Side-chain replacements in a minibinder against DEK

The target is DEK from Mesangiospermae, possibly a single domain of it: MEAEAEAEAARKAEEGIEEKILGALRARVSDFKEQADSITLENVRRTLEKDLGMNAYALDAHKRFIKQSLEQV

The starting minibinder is: GEEEEEEEEEEAAEEDEPIDDAEIRILFLAYRLVDLFKEGKITDDEVTDRLFDFIDRIKARFTEEEREKLFKLAKKILERLLKKAQ

A model of the two together, with the target as the first chain:
């Protein structure tokens, strides 16, 4: 029972960060559209990190989720 | 022990590939073009033409397999966005 509660808490924490990433991404779509000629995936991650108050490079661990999210926004 | 230092040789996981950047430029260019279509400034044919022209301009840097991925992405995103705009 306690192990299941810890596993559930870990899943909720991961889902929480993904929701924060997606929200930050959607908030920036207009800015990214204006930069479409020059934008890079690295620029996207660096921008979202600042918006979310995360350390630089922290979103490299979420690279795949971000790529998938960009296709769905 | 010292074999663990070989993890640095896989720093390629931190490097984005040129195709990754091309893909997000296609996505955001498509968003921008569809906005212009919705504003009545260009036709849906012009949206398609400009997006595929962008891919044609950059495709020399990519393998045939990568080119197919870029065109497939463009087709997918345009279908979704133009359907939504209509």
């Amino acid at each position: 029972m306690e192990a299941e509660a810890e596993a559930e808490a870990a899943r909720k924490a991961e889902e929480g960060i993904e929701e924060k990433i997606l929200g930050a991404l959607r908030a920036r779509v207009s800015d990214f559209k204006e930069q479409a000629d020059s934008i890079t995936l690295e620029n996207v991650r660096r921008t979202l990190e600042k918006d979310l108050g995360m350390n630089a490079y922290a979103l490299d661990a979420h690279k795949r989720f971000i790529k998938q999210s960009l296709e769905q926004v | 022990g010292e074999e663990e230092e070989e993890e640095e040789e896989e720093e390629a996981a931190e490097e984005d590939e040129p195709i990754d950047d091309a893909e997000i430029r296609i996505l955001f260019l498509a968003y921008r073009l569809v906005d212009l279509f919705k504003e009545g400034k260009i036709t849906d044919d012009e949206v398609t033409d400009r997006l595929f022209d962008f891919i044609d301009r950059i495709k020399a840097r990519f393998t045939e397999e990568e080119r197919e991925k870029l065109f497939k992405l463009a087709k997918k995103i345009l279908e979704r966005l133009l359907k939504k705009a209509q």

All structures and binding effects described here are predicted by computation, and none has been measured.

The first mutant is D20Q+R25E. In the starting binder, Asp20 lies against DEK's Leu41 and forms a salt bridge with its Lys67, while Arg25 reaches into the target's Ala36–Ile39 loop and hydrogen-bonds to the backbone of Ser38 and Ile39. Predicted binding is greatly reduced. Gln20 only grazes its partners, and Glu25 keeps just a contact with Ile39. Both the lost charge pair and the lost hydrogen bonds could contribute, and the starting design remains the incumbent.

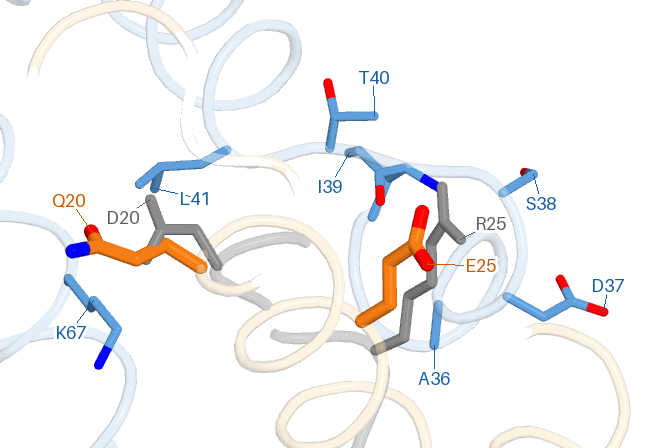
D20Q+R25E near DEK's Ala36–Leu41 and Lys67, with old side chains gray, new ones orange and target residues blue. The close-ups each come from a single predicted structure, whose polar contacts are dashed; only those that persist from model to model count as bonds in the text.

R25I changes that loop-binding arginine alone. This reduces predicted binding, and the replacement is dropped. Ile25 still touches DEK's Ile39, but its side chain cannot donate hydrogen bonds, so nonpolar contact seems a poor substitute for arginine's hold on the backbone.

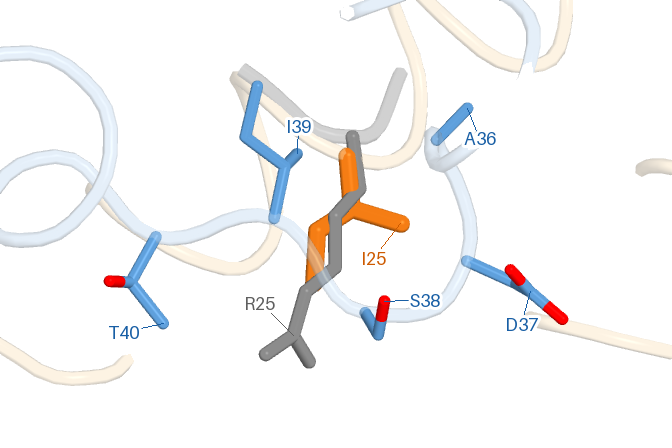
R25I beside DEK's Ala36–Thr40.

K84Q replaces a lysine in the binder's fourth helix that has no steady contact with DEK. Predicted binding is improved, making this mutant the incumbent. Gln84 makes no steady contact either. The binder's Asp20 gains a salt bridge to the target's Lys63, but the contacts do not explain how so remote a change helps.

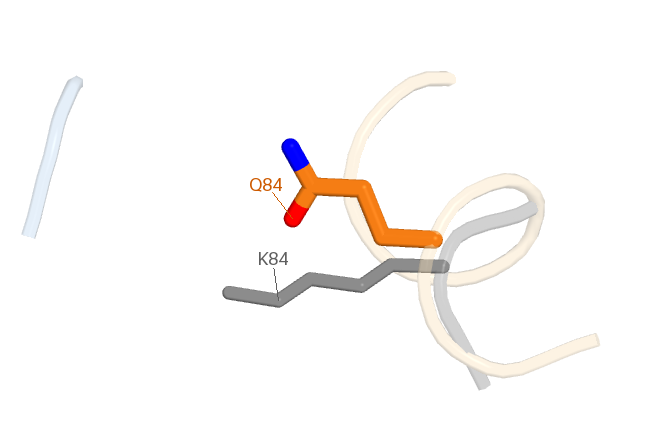
K84Q, with no target residue close enough to draw.

D21A+F28Q+R32Q alters the binder's second helix. Asp21 touches DEK's Thr40 and hydrogen-bonds to the Leu41 backbone; Phe28 nestles among its Phe32, Lys33, Ala36, Ile39 and Leu70; Arg32 bonds to its Lys33 backbone and pairs with Asp37. Predicted binding is sharply reduced, and the incumbent stands. The mutant cannot be placed reliably on DEK. Putting a polar amide in a largely hydrophobic patch while removing flanking polar anchors is plausibly too much, though the effects cannot be separated.

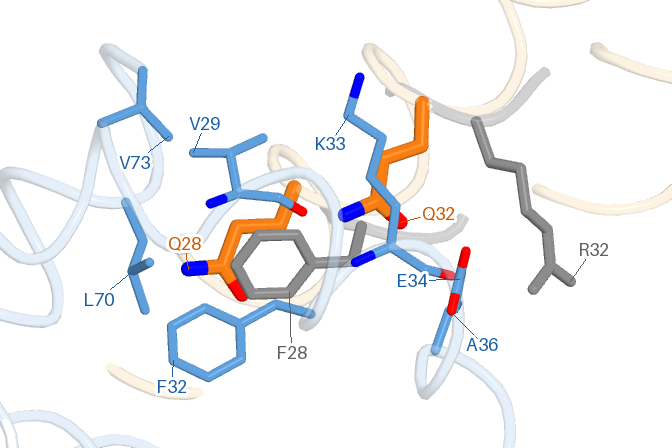
F28Q and R32Q, laid onto the earlier pose, near DEK's Val29, Phe32, Lys33, Ala36 and Leu70.

E23Q neutralizes a binder glutamate paired with DEK's Lys67. Predicted binding is essentially unchanged, so Glu23 stays. Gln23 has no steady contact, which suggests that this bridge is dispensable, perhaps because the binder's Asp20 engages the same lysine.

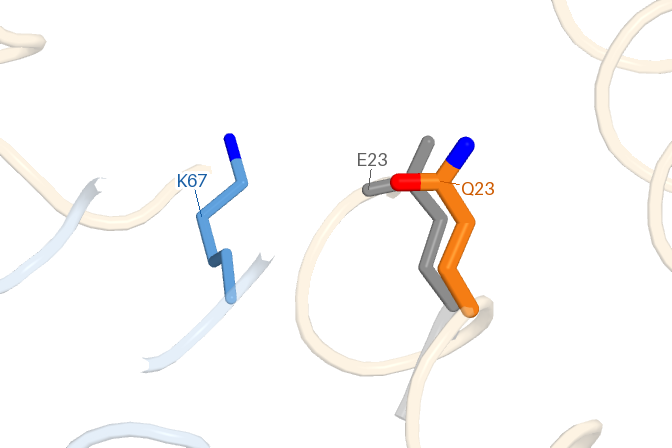
E23Q beside DEK's Lys67.

D16Y replaces a binder loop residue that touches DEK's Leu41, hydrogen-bonds to the Glu42 backbone and bridges to Arg45 and Lys63. Here predicted binding is reduced, and Asp16 is retained. Tyr16 merely rests against Glu42. A compact carboxylate probably suits this basic spot, where a neutral ring can make no salt bridge.

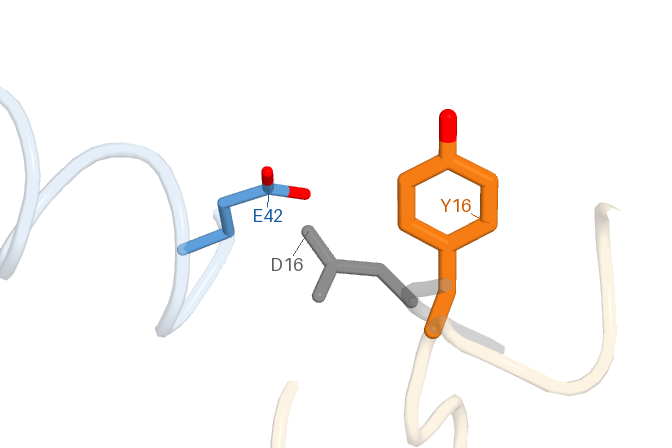
D16Y beside DEK's Glu42, with the old binder laid onto the new pose.

E14R reverses the charge of a binder residue that only brushes DEK's Asp60 and Lys63. Predicted binding is about the same, and the incumbent holds. Arg14 finds no steady partner. The bridge from the binder's Asp20 to Lys63 also disappears, so it seems to matter little.

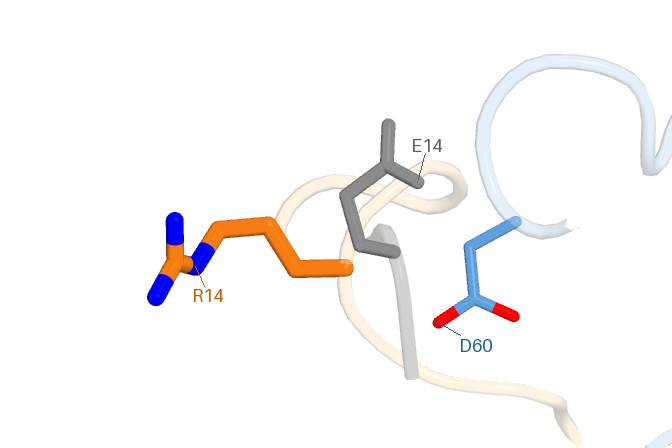
E14R near DEK's Asp60.

D20Y+E23D+R25K changes both binder acids paired with DEK's Lys67, along with the arginine bonded to its Ser38 and Ile39 backbone. The result is a large reduction in predicted binding, and none is kept. Tyr20 touches the target's Leu41 and Lys67 without a charge, the shorter Asp23 loses contact, and Lys25 keeps the Ile39 hydrogen bond but not that to Ser38. Leaving Lys67 without either acid may be costly, though polar contacts elsewhere are lost too.

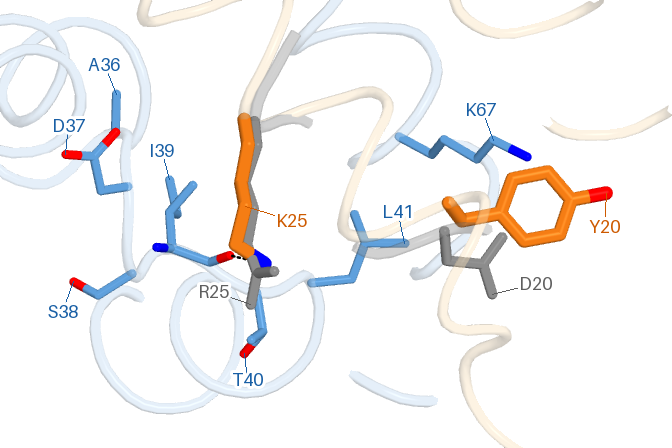
R25K and D20Y near DEK's Ala36–Leu41 and Lys67.

D20S changes only the binder aspartate that touches DEK's Leu41 and pairs with Lys63 and Lys67. Predicted binding is reduced, so the incumbent stays. Ser20 hydrogen-bonds to Lys67 but gives up the salt bridges, and the binder's Asp16 loses its hold on Leu41 and Glu42. Position 20 appears to need a negative charge rather than simply a polar group.

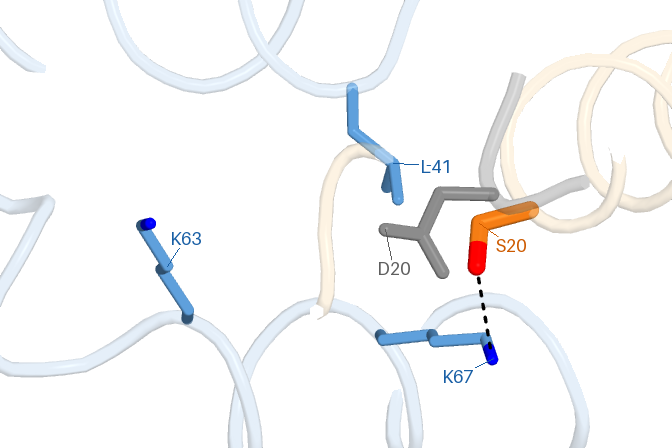
D20S among DEK's Leu41, Lys63 and Lys67.

E23D+F28Y+K76R makes conservative replacements at the binder's bridge to DEK's Lys67, its ring in the Phe32 patch, and its bridge to Glu71. Predicted binding is greatly reduced, and all are discarded. No dependable bound arrangement emerges. Tyrosine's hydroxyl may be awkward to bury in that patch, but this mutant does not isolate it.

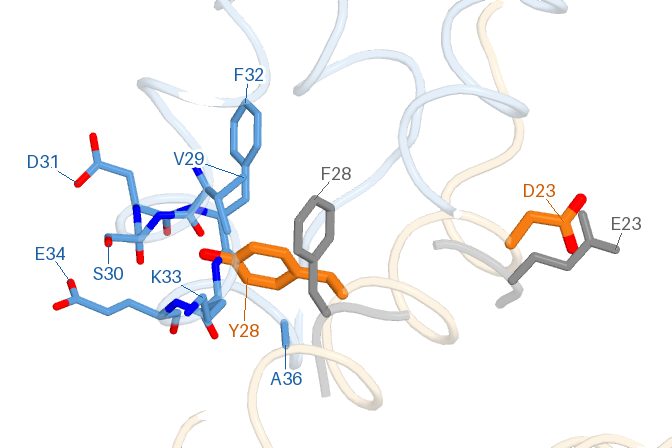
F28Y and E23D, laid onto the earlier pose, with DEK's Val29–Glu34 and Ala36.

R25K+F28Y+Y31I replaces the binder's loop-binding arginine, the same phenylalanine, and a tyrosine that touches DEK's Lys33 and Val73 and hydrogen-bonds to the backbone of Leu70, Glu71 and Val73. Again predicted binding is strongly reduced, leaving the incumbent in place. Lys25 touches only the target's Asp37, Tyr28 loses Leu70, and Ile31 contacts only Lys33. The loss of backbone hydrogen bonds on both sides of the patch is a likely contributor.

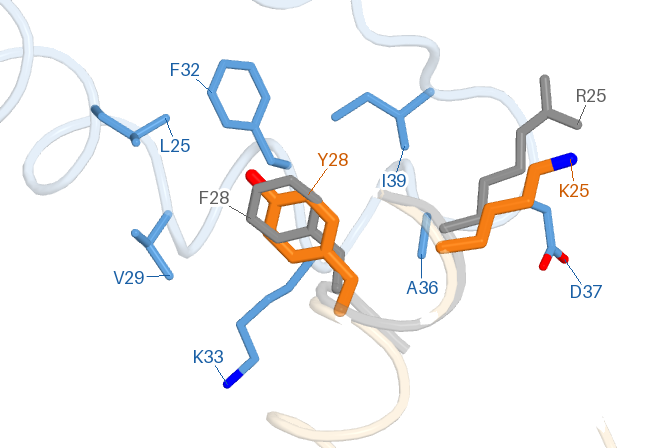
F28Y and R25K near DEK's Val29, Phe32, Lys33, Ala36, Asp37 and Ile39.

E14Y+D20E+Y31K changes the binder glutamate that skims DEK's Lys63, the aspartate paired with Lys63 and Lys67, and the tyrosine bonded to the target's C-terminal backbone. Predicted binding is improved, and all three enter the incumbent. Tyr14 hardly meets the target, Glu20 preserves the Leu41 contact and Lys67 bridge, and Lys31 lies along Lys33 while hydrogen-bonding to the Val73 backbone. Keeping an acid at 20 and a donor at 31 probably helps preserve the fit, but the gain cannot be assigned to one replacement.

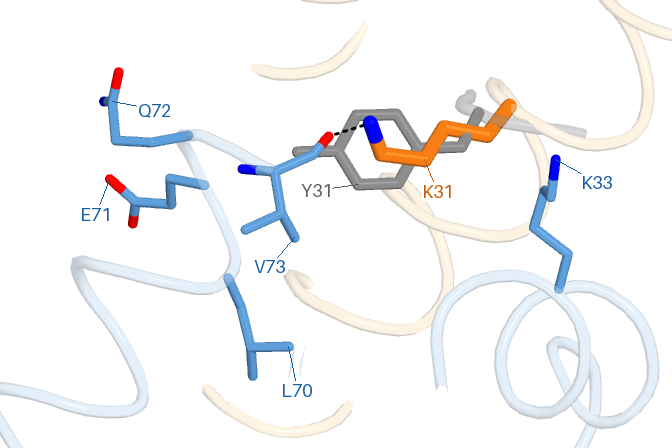
Y31K beside DEK's Lys33 and Leu70–Val73.

D16W+E20F+F28M replaces the binder acids paired with DEK's Arg45, Lys63 and Lys67, plus the ring in the hydrophobic patch. A reduction in predicted binding follows, and the incumbent is kept. Trp16 has no steady contact, Phe20 only leans on Lys67, and Met28 touches Phe32, Lys33 and Ala36. The missing charges could account for this, as they could in the single replacements at 16 and 20.

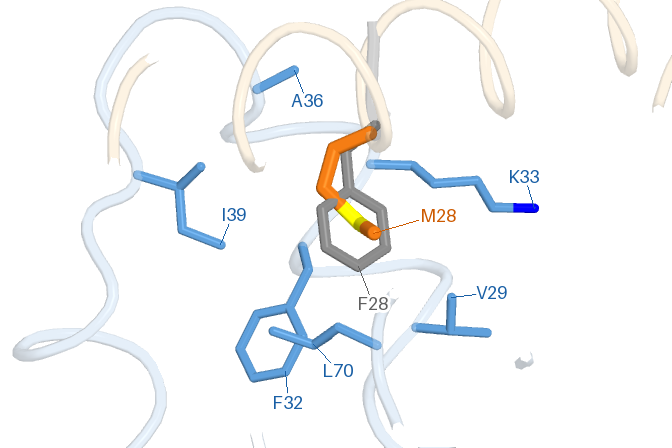
F28M among DEK's Val29, Phe32, Lys33, Ala36, Ile39 and Leu70.

L27I+F28L changes the binder's Leu27, which touches DEK's Leu70, and its neighbor Phe28 in the patch. Predicted binding is improved, and this becomes the incumbent. Ile27 contacts the target's Glu71, while Leu28 meets Phe32, Lys33 and Ala36 but not Ile39 or Leu70. The binder's Ile24 regains Leu70 and its Arg25 regains the Ser38 hydrogen bond, both lost with E14Y+D20E+Y31K. The new pair may let the helix settle better, although neither replacement is tested alone.

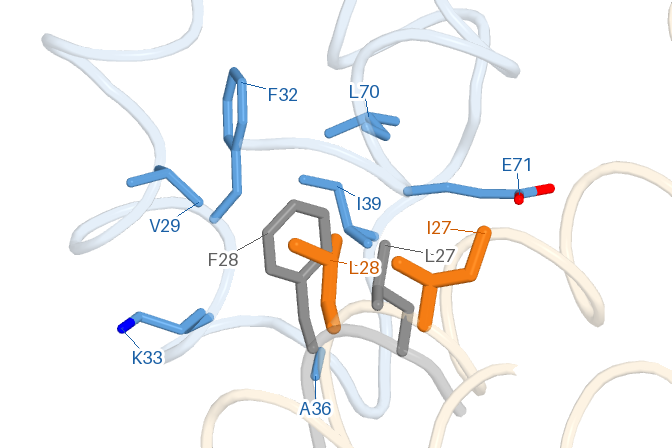
F28L and L27I near DEK's Phe32, Lys33, Ala36, Ile39, Leu70 and Glu71.

R80Q removes a binder arginine paired with DEK's Glu71. Predicted binding is effectively unchanged, and Arg80 stays. Gln80 makes no steady contact, but the binder's Lys76 also serves Glu71 and may be enough.

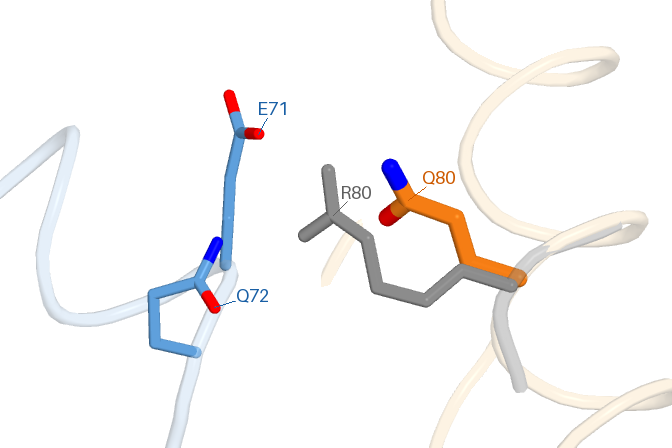
R80Q near DEK's Glu71 and Gln72.

E15K reverses a binder loop charge that just skims DEK's Lys63. With predicted binding about level, the incumbent is retained. Lys15 is equally peripheral, which probably explains why its charge matters so little.

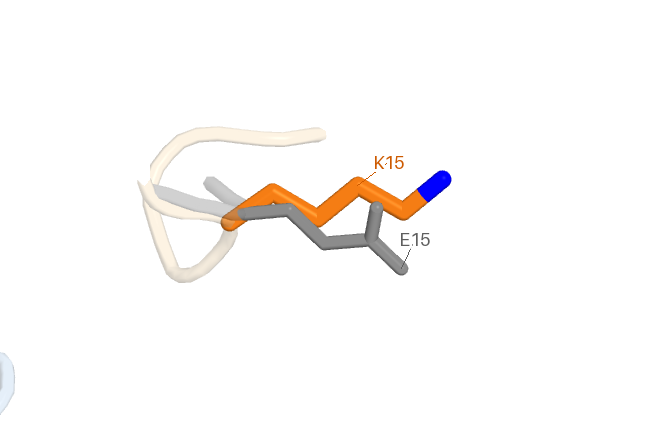
E15K, with no target residue close enough to draw.

The best design carries E14Y+D20E+L27I+F28L+Y31K+K84Q, and its predicted binding is greatly improved over the start: GEEEEEEEEEEAAYEDEPIEDAEIRIILLAKRLVDLFKEGKITDDEVTDRLFDFIDRIKARFTEEEREKLFKLAKKILERLLKQAQ

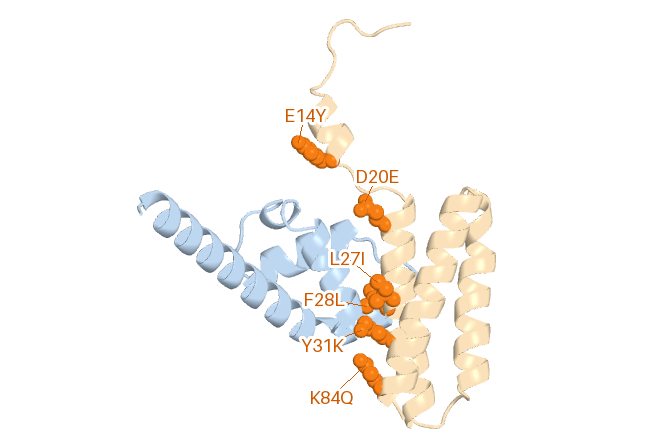
The final complex, with DEK pale blue, the binder pale orange and side chains that differ from the start as orange spheres.

Against DEK, the predictions favor a helix with a nonpolar center and polar anchors on either side. Binder Ile24, never varied, covers the target's Ile39–Leu41 and Leu70, and Leu28, introduced together with Ile27, sits against its Phe32 and Ala36. The clearest preferences are for aspartate at binder position 16, facing the target's Arg45 and Lys63; an acid at 20, facing Lys67; and arginine at 25, bonding to the Ser38 and Ile39 backbone. Binder Asp21, Lys31 and Arg32 add backbone hydrogen bonds, though their individual worth is untested. Glutamine at 84 is favored for no evident reason, while positions 14, 15, 23 and 80 each tolerate the single replacement tried.

The predictions argue against neutral side chains at 16 or 20 and against giving up Arg25. Glutamine and tyrosine at 28 also look best avoided, although they appear only alongside other replacements.